# Substitutions in a minibinder against a secreted gammaproteobacterial protein

Target, a secreted protein from Gammaproteobacteria (possibly one domain of it): MTAGGIPFTGNGARLSPGRALLCGLALLLCGGEALARQLPSDMLVGFVASAQYPVITLKKPKQSLLRSVLTLGLGKKTVSYSVAPSVRIRTAQNLFIVYGRMPQLKGSFVGLKSDNNGQVKQIWELTEKEALDYVRRPDARFPQ

Starting binder: GPPLSPEEEARLAEENFREMNEYYRQQGLPPYASPQAIQPQPPPDDDLADIFDDDDWDFDGNPEAYFRHIIEKLRRRQ

A model of the two together, with the target as the first chain:
């Protein structure tokens, strides 16, 4: 007789792999709602081309055909931002990291909050869902 | 969030600098003497070059379409 590694109540019906999977899926769906954090308003959102303190570089969302012609194809595809030494950085898992770890943001979407001098004071690493949801907000800003 | 006071920002900046140097020490790198000594150097970005090339040149001012395009390219790389 094999007790197996099925840690559910009872023996018979609790051992169904399909029921265990459905219960696990339901928990994941509930957990999805717990992952919906509140993001600050008026963030500058973009895709990170590179990040190393004191600079974070975002890809520009678009370059029109007209602008490409006017610049003879030499227009910049990225914009760089100066990061404040007091920056607070949150990962997609809503954890704070030190700015020595900024390079791990490369290849992710982020939202930036800056001070009046244009220095970045907050960096929010965004999930793909958060980035797509945020881009639709009327208060979203984008790299020029 | 509400803006930090100048004293709180200075304290956080000093804490950030100490933690950054501790992180560098753990990586086997020498510490910086001050935050002003840190000079940015753009790292090579060879593993994202295909995302940034030919397909990004004209999304007609539609940032959502642009973000979706990037996401689709990222998923093709898995």
């Amino acid at each position: 007789m094999t007790a197996g590694g099925i840690p559910f109540t009872g023996n018979g019906a609790r051992l169904s792999p399909g029921r265990a999977l459905l219960c696990g899926l339901a928990l994941l769906l509930c957990g999805g709602e717990a992952l919906a954090r509140q993001l600050p308003s008026d963030m500058l959102v973009g895709f990170v081309a590179s990040a190393q303190y004191p600079v974070i570089t975002l890809k520009k969302p678009k370059q029109s055909l007209l602008r490409s012609v006017l610049t003879l194809g030499l227009g910049k595809k990225t914009v760089s931002y100066s990061v404040a030494p007091s920056v607070r950085i949150r990962t997609a898992q809503n954890l704070f990291i030190v700015y020595g770890r900024m390079p791990q943001l490369k290849g992710s979407f982020v939202g930036l909050k800056s001070d009046n001098n244009g220095q970045v004071k907050q960096i929010w690493e965004l999930t793909e869902k958060e980035a797509l949801d945020y881009v639709r907000r009327p208060d979203a800003r984008f790299p020029q | 969030g509400p803006p930090l006071s100048p004293e709180e920002e200075a304290r956080l900046a000093e804490e950030n600098f100490r933690e950054m140097n501790e992180y560098y020490r753990q990586q086997g790198l020498p510490p910086y003497a001050s935050p002003q000594a840190i000079q940015p150097q753009p790292p090579p970005d060879d593993d994202l070059a295909d995302i940034f090339d030919d397909d990004d040149w004209d999304f007609d001012g539609n940032p959502e379409a642009y973000f979706r395009h990037i996401i689709e390219k990222l998923r093709r790389r898995q």

All structures and binding effects described here were computed, not measured.

## Round 1: histidine at 67, asparagine at 68

Histidine in place of Phe67, with asparagine in place of Arg68, was predicted to diminish binding. In the binder's second helix, phenylalanine had lain against target Val45, Phe109, Ala131, Val135 and Phe142; histidine lost Val45 and Ala131. Asparagine still touched target Leu132 and removed a positive charge near target Arg136. A smaller, more polar ring probably suited the hydrophobic patch poorly, although neither substitution was tested alone.

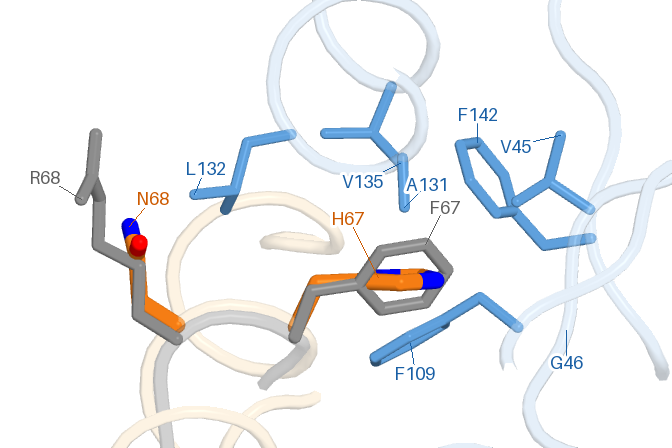
Binder His67 and Asn68 near target Val45, Phe109, Leu132 and Phe142, with old side chains gray, new ones orange and target residues blue. Only one of the repeated predictions is pictured each time, with dashes for its possible hydrogen bonds; only those that persist from model to model count as bonds in the text.

## Round 2: glutamine at 14

With glutamine in place of Glu14, predicted affinity was essentially unchanged. Neither side chain at this first-helix position made lasting contact with the target, so the charge seemed dispensable. The starting design remained the incumbent.

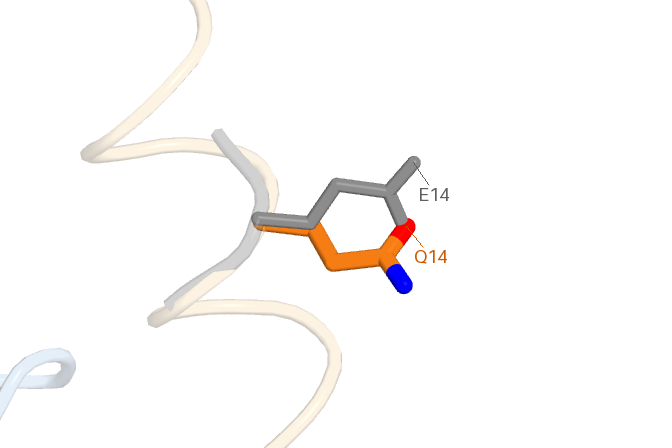
Glutamine in place of binder Glu14, with no target residue close enough to draw.

## Round 3: phenylalanine at 16, tyrosine at 41

The binder received phenylalanine in place of Asn16 and tyrosine in place of Gln41, and the modelled interface deteriorated. From the first helix, asparagine had hydrogen-bonded to the backbone of target Pro85 and Val87. Phenylalanine, whose ring cannot make such bonds, rested against target Arg88 and Phe96, while binder Leu12 and Met20 lost packing. Loop position 41 only grazed the target either way, making position 16 the likelier cause.

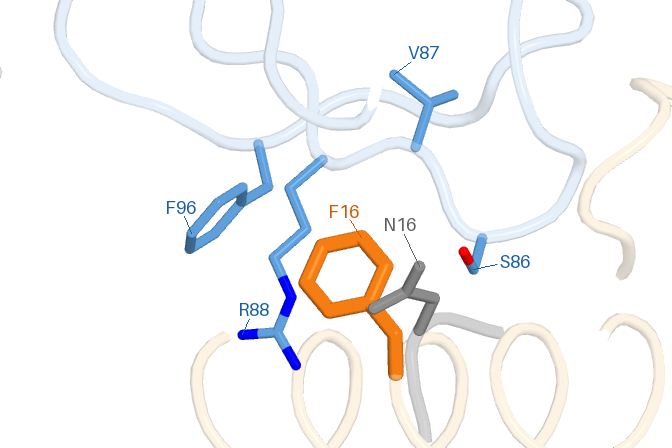
Phenylalanine in place of binder Asn16, with target Ser86, Val87, Arg88 and Phe96.

## Round 4: lysine at 23

Lysine in place of Tyr23 left predicted affinity about level. This first-helix residue exchanged target Val98 and Arg101 for Phe96, and brought a like charge near target Arg88. The pose shifted, and binder Asn16 now hydrogen-bonded to the backbone of target Ser86, perhaps compensating for its lost bonds to Pro85 and Val87. The incumbent stood.

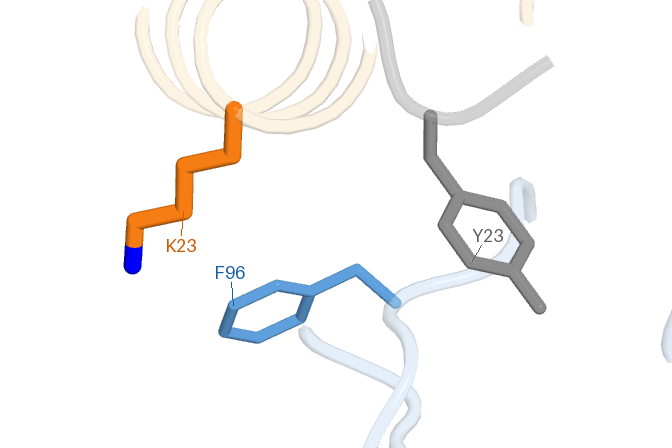
Lysine in place of binder Tyr23, beside target Phe96.

## Round 5: leucine at 45, valine at 59

Leucine in place of Asp45 and valine in place of Phe59 were together expected to have little effect on affinity, and were not kept. Both lay in the binder's long loop. Position 45 merely brushed target Lys106 before and after. Valine sat closer against target Lys62 than phenylalanine had, but small packing losses elsewhere may have offset this.

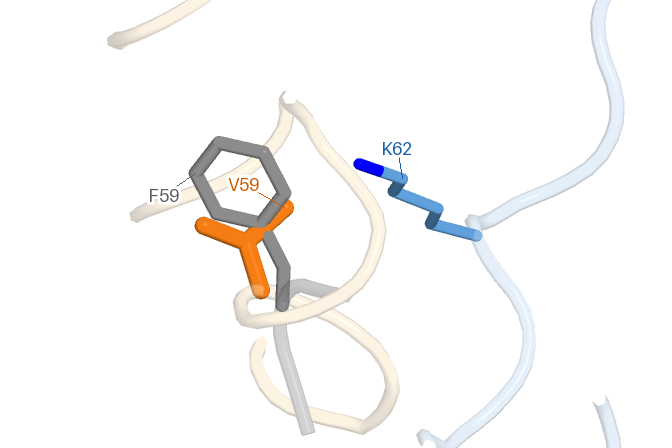
Valine in place of binder Phe59, beside target Lys62.

## Round 6: tyrosine at 48

Tyrosine in place of Leu48 was predicted to boost binding. The loop residue kept its contacts with target Phe47 and Lys106 and also reached Gly107. Nearby, binder Pro44 settled against target Ser50 and binder Asp46 formed a salt bridge with target Lys59, though some packing was lost elsewhere. The broad ring plausibly covered the target's strand surface better and steadied the loop. This design became the incumbent.

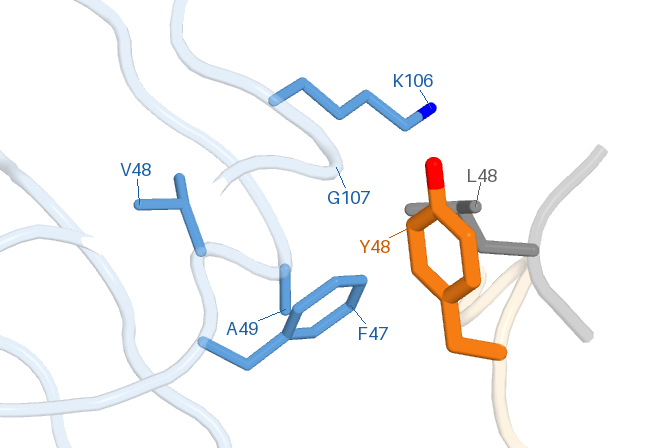
Tyrosine in place of binder Leu48, with target Phe47, Ala49, Lys106 and Gly107.

## Round 7: lysine at 54

The modelled interface was neither better nor worse with lysine in place of Asp54. Aspartate had no steady partner, and lysine only skimmed target Lys62, which probably made the charge reversal tolerable. Hydrogen bonds appeared elsewhere in the loop while binder Phe52 left target Phe47. The substitution was dropped.

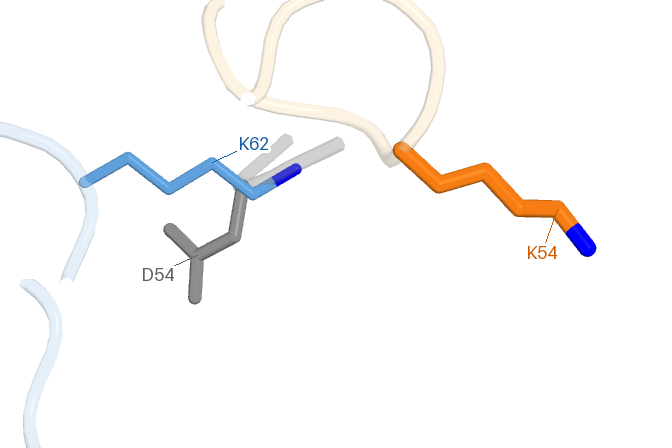
Lysine in place of binder Asp54, near target Lys62.

## Round 8: valine at 63, glycine at 74

Valine in place of Pro63, combined with glycine in place of Leu74, was expected to reduce affinity. Both positions belonged to the binder's second helix. Valine added target Pro61 and Val135 to the existing Phe142 contact, whereas glycine gave up leucine's packing against target Phe47. Glycine lacks a side chain and tends to destabilize helices, so it was the more probable culprit.

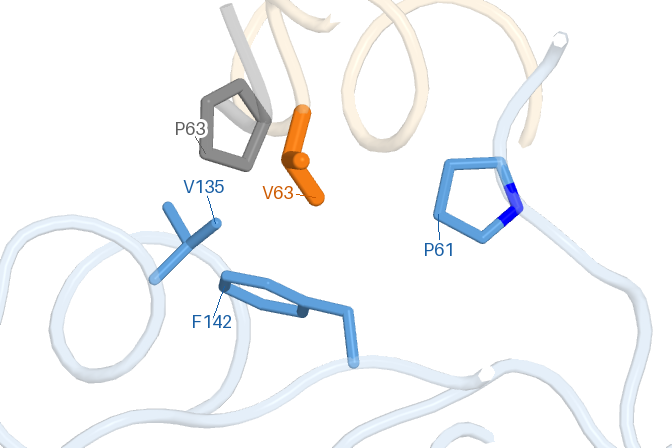
Valine in place of binder Pro63, with target Pro61, Val135 and Phe142.

## Round 9: glutamine at 48

Predicted affinity decreased with glutamine in place of Tyr48. Glutamine held none of the ring's contacts with target Phe47, Lys106 and Gly107, and the salt bridges of binder Asp46 and Asp47 disappeared. Together with round 6, this suggested that a bulky, largely nonpolar side chain here anchored the surrounding loop.

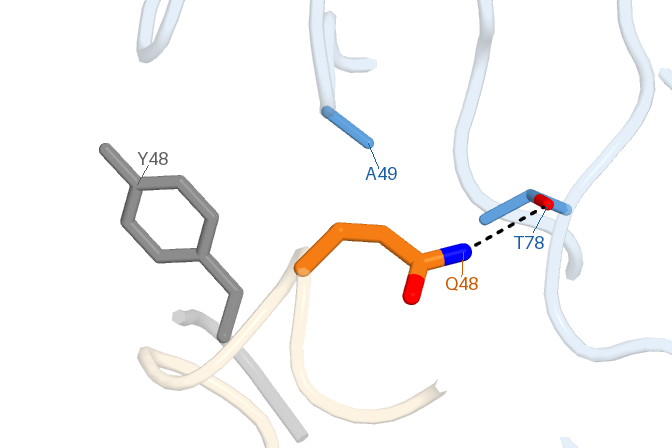
Glutamine in place of binder Tyr48, with target Ala49 and Thr78.

## Round 10: glutamine at 46

Glutamine in place of Asp46 was predicted to diminish binding. The loop's aspartate had paired with target Lys59, whereas neutral glutamine only came within marginal reach of target Lys106. Binder Pro44 also left target Ser50. Packing gained elsewhere apparently could not replace a well-placed carboxylate.

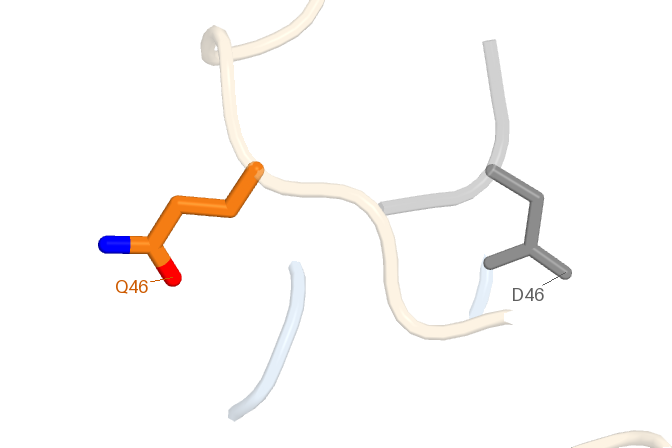
Glutamine in place of binder Asp46, with no target residue close enough to draw.

## Round 11: isoleucine at 12, aspartate at 52

With isoleucine in place of Leu12 and aspartate in place of Phe52, predicted affinity held steady. Isoleucine preserved the first helix's contacts with target Ser86 and Arg88. In the loop, aspartate gave up target Phe47 but formed a salt bridge with target Lys59 and a hydrogen bond to the backbone of Lys62. Binder Asp46 lost its own bridge to that Lys59, so the gains and losses may have cancelled. Neither substitution was retained.

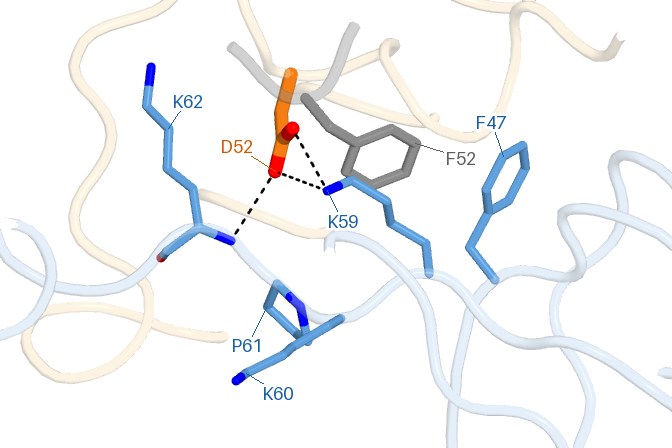
Aspartate in place of binder Phe52, with target Phe47, Lys59 and Lys62.

## Round 12: glutamine at 52

Glutamine in place of Phe52 made no appreciable difference to predicted affinity. It left target Phe47, hydrogen-bonded to target Lys59 and the backbone of Lys60, and touched Lys77. Polar contacts thus seemed able to stand in for aromatic packing here. The incumbent kept its phenylalanine.

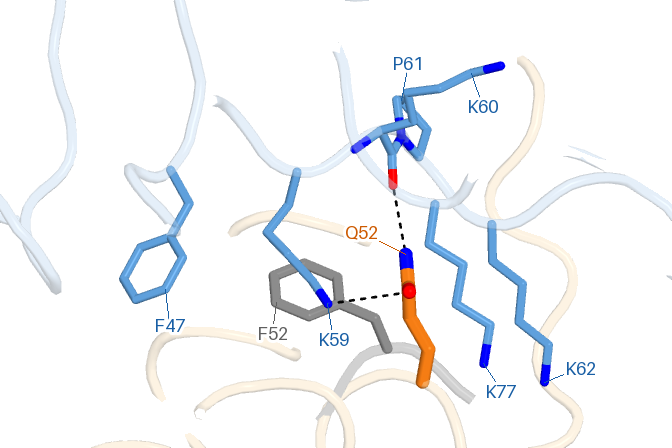
Glutamine in place of binder Phe52, with target Phe47, Lys59, Lys60 and Lys77.

## Round 13: proline at 49

Predicted affinity was lower with proline in place of Ala49. Alanine's faint contact with target Lys59 vanished, as did the salt bridge between that lysine and binder Asp46. Proline restricts the backbone and lacks an amide hydrogen, so it may have disturbed the loop beside Tyr48.

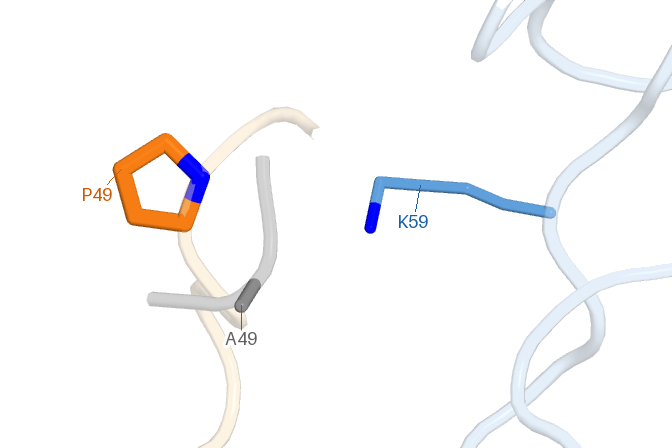
Proline in place of binder Ala49, near target Lys59.

## Round 14: isoleucine at 40, glutamate at 46

The modelled interface deteriorated with isoleucine in place of Pro40 and glutamate in place of Asp46. Proline had fitted against target Pro54 and Val55, while isoleucine made only glancing contacts. Glutamate kept the negative charge but lost the bridge to target Lys59, suggesting that side-chain length mattered too. Either loop substitution could have been responsible.

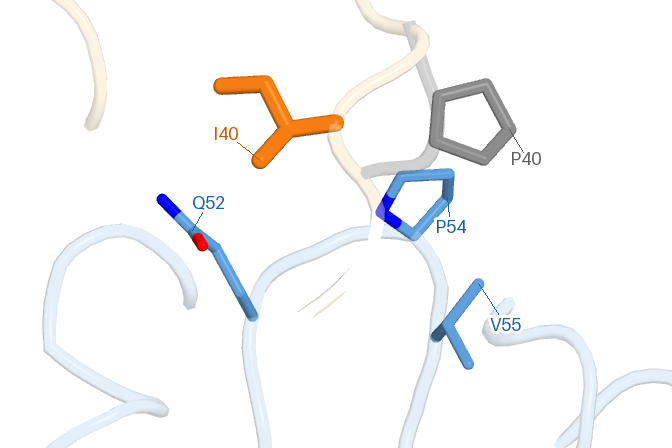
Isoleucine in place of binder Pro40, with target Gln52, Pro54 and Val55.

## Round 15: glutamate at 52, methionine at 63

Glutamate in place of Phe52, with methionine in place of Pro63, was expected to enhance affinity. Glutamate left target Phe47 to lie along Lys59, Pro61 and Lys62, forming a salt bridge with Lys59 and hydrogen bonds with Lys62. Methionine, like proline, touched target Phe142. Binder Asp46 switched to target Lys106, replacing binder Asp47, and binder Tyr48 gained a backbone hydrogen bond with target Ala49.

Glutamate's combination of charge and reach may explain why this pair did better than the aspartate and glutamine designs, but methionine's share was not isolated. Both substitutions entered the incumbent.

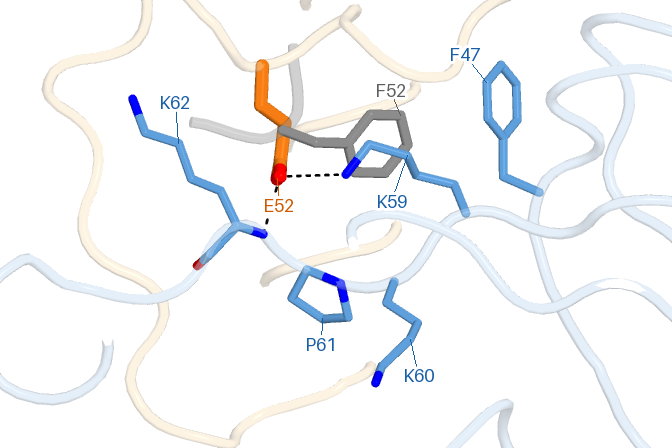
Glutamate in place of binder Phe52, with target Phe47, Lys59, Pro61 and Lys62.

## Round 16: alanine at 43, phenylalanine at 52

Predicted affinity decreased with alanine in place of Pro43 and phenylalanine in place of Glu52. Alanine lost proline's slight contact with target Ser50. Phenylalanine returned to target Phe47 and Lys59, glutamate's polar bonds disappeared, and the rearrangement around binder Asp46 and Tyr48 was undone. With Met63 still present, this supported a role for glutamate, although alanine may have contributed to the decline.

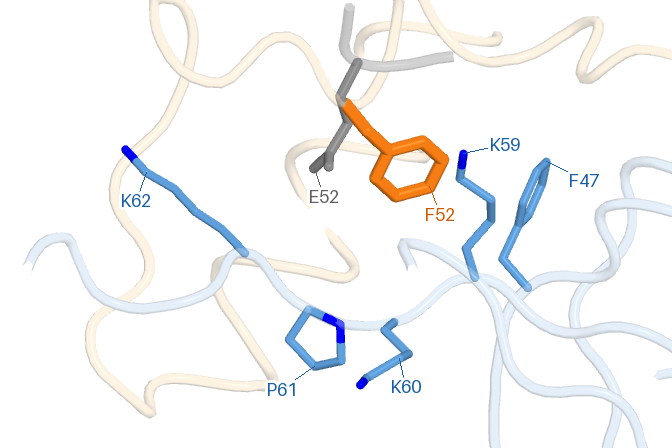
Phenylalanine in place of binder Glu52, with target Phe47, Lys59, Pro61 and Lys62.

## The final design

The best design came from round 15 and carried Tyr48, Glu52 and Met63. Its predicted affinity was far higher than the starting binder's, and its interface was modelled with confidence.

Final binder: GPPLSPEEEARLAEENFREMNEYYRQQGLPPYASPQAIQPQPPPDDDYADIEDDDDWDFDGNMEAYFRHIIEKLRRRQ

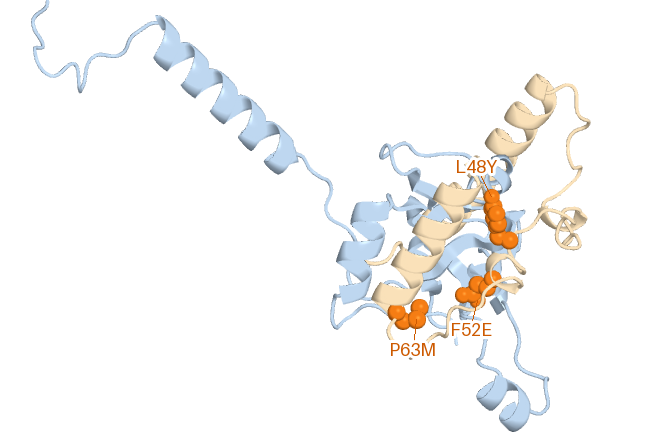
The final complex, with the target pale blue, the binder pale orange and side chains differing from the start as orange spheres.

## What the predictions favored

The clearest preferences lay in the binder's loop. At 48, against target Phe47, Lys106 and Gly107, the predictions favored tyrosine over leucine or glutamine. Facing the target's lysines, they favored aspartate at 46 and, in the company of Met63, glutamate at 52.

Evidence for the helices came largely from paired substitutions. It pointed to large hydrophobic residues at binder positions 67 and 74, covering the target surface around Phe109, Val135 and Phe47, and to a hydrogen-bonding residue such as asparagine at 16. Positions 14, 23 and 54 tolerated the changes tried.

The predictions argued against glutamine at 46 or 48 and proline at 49, and less certainly against lengthening Asp46, replacing Pro40 or stripping hydrophobic bulk from the second helix.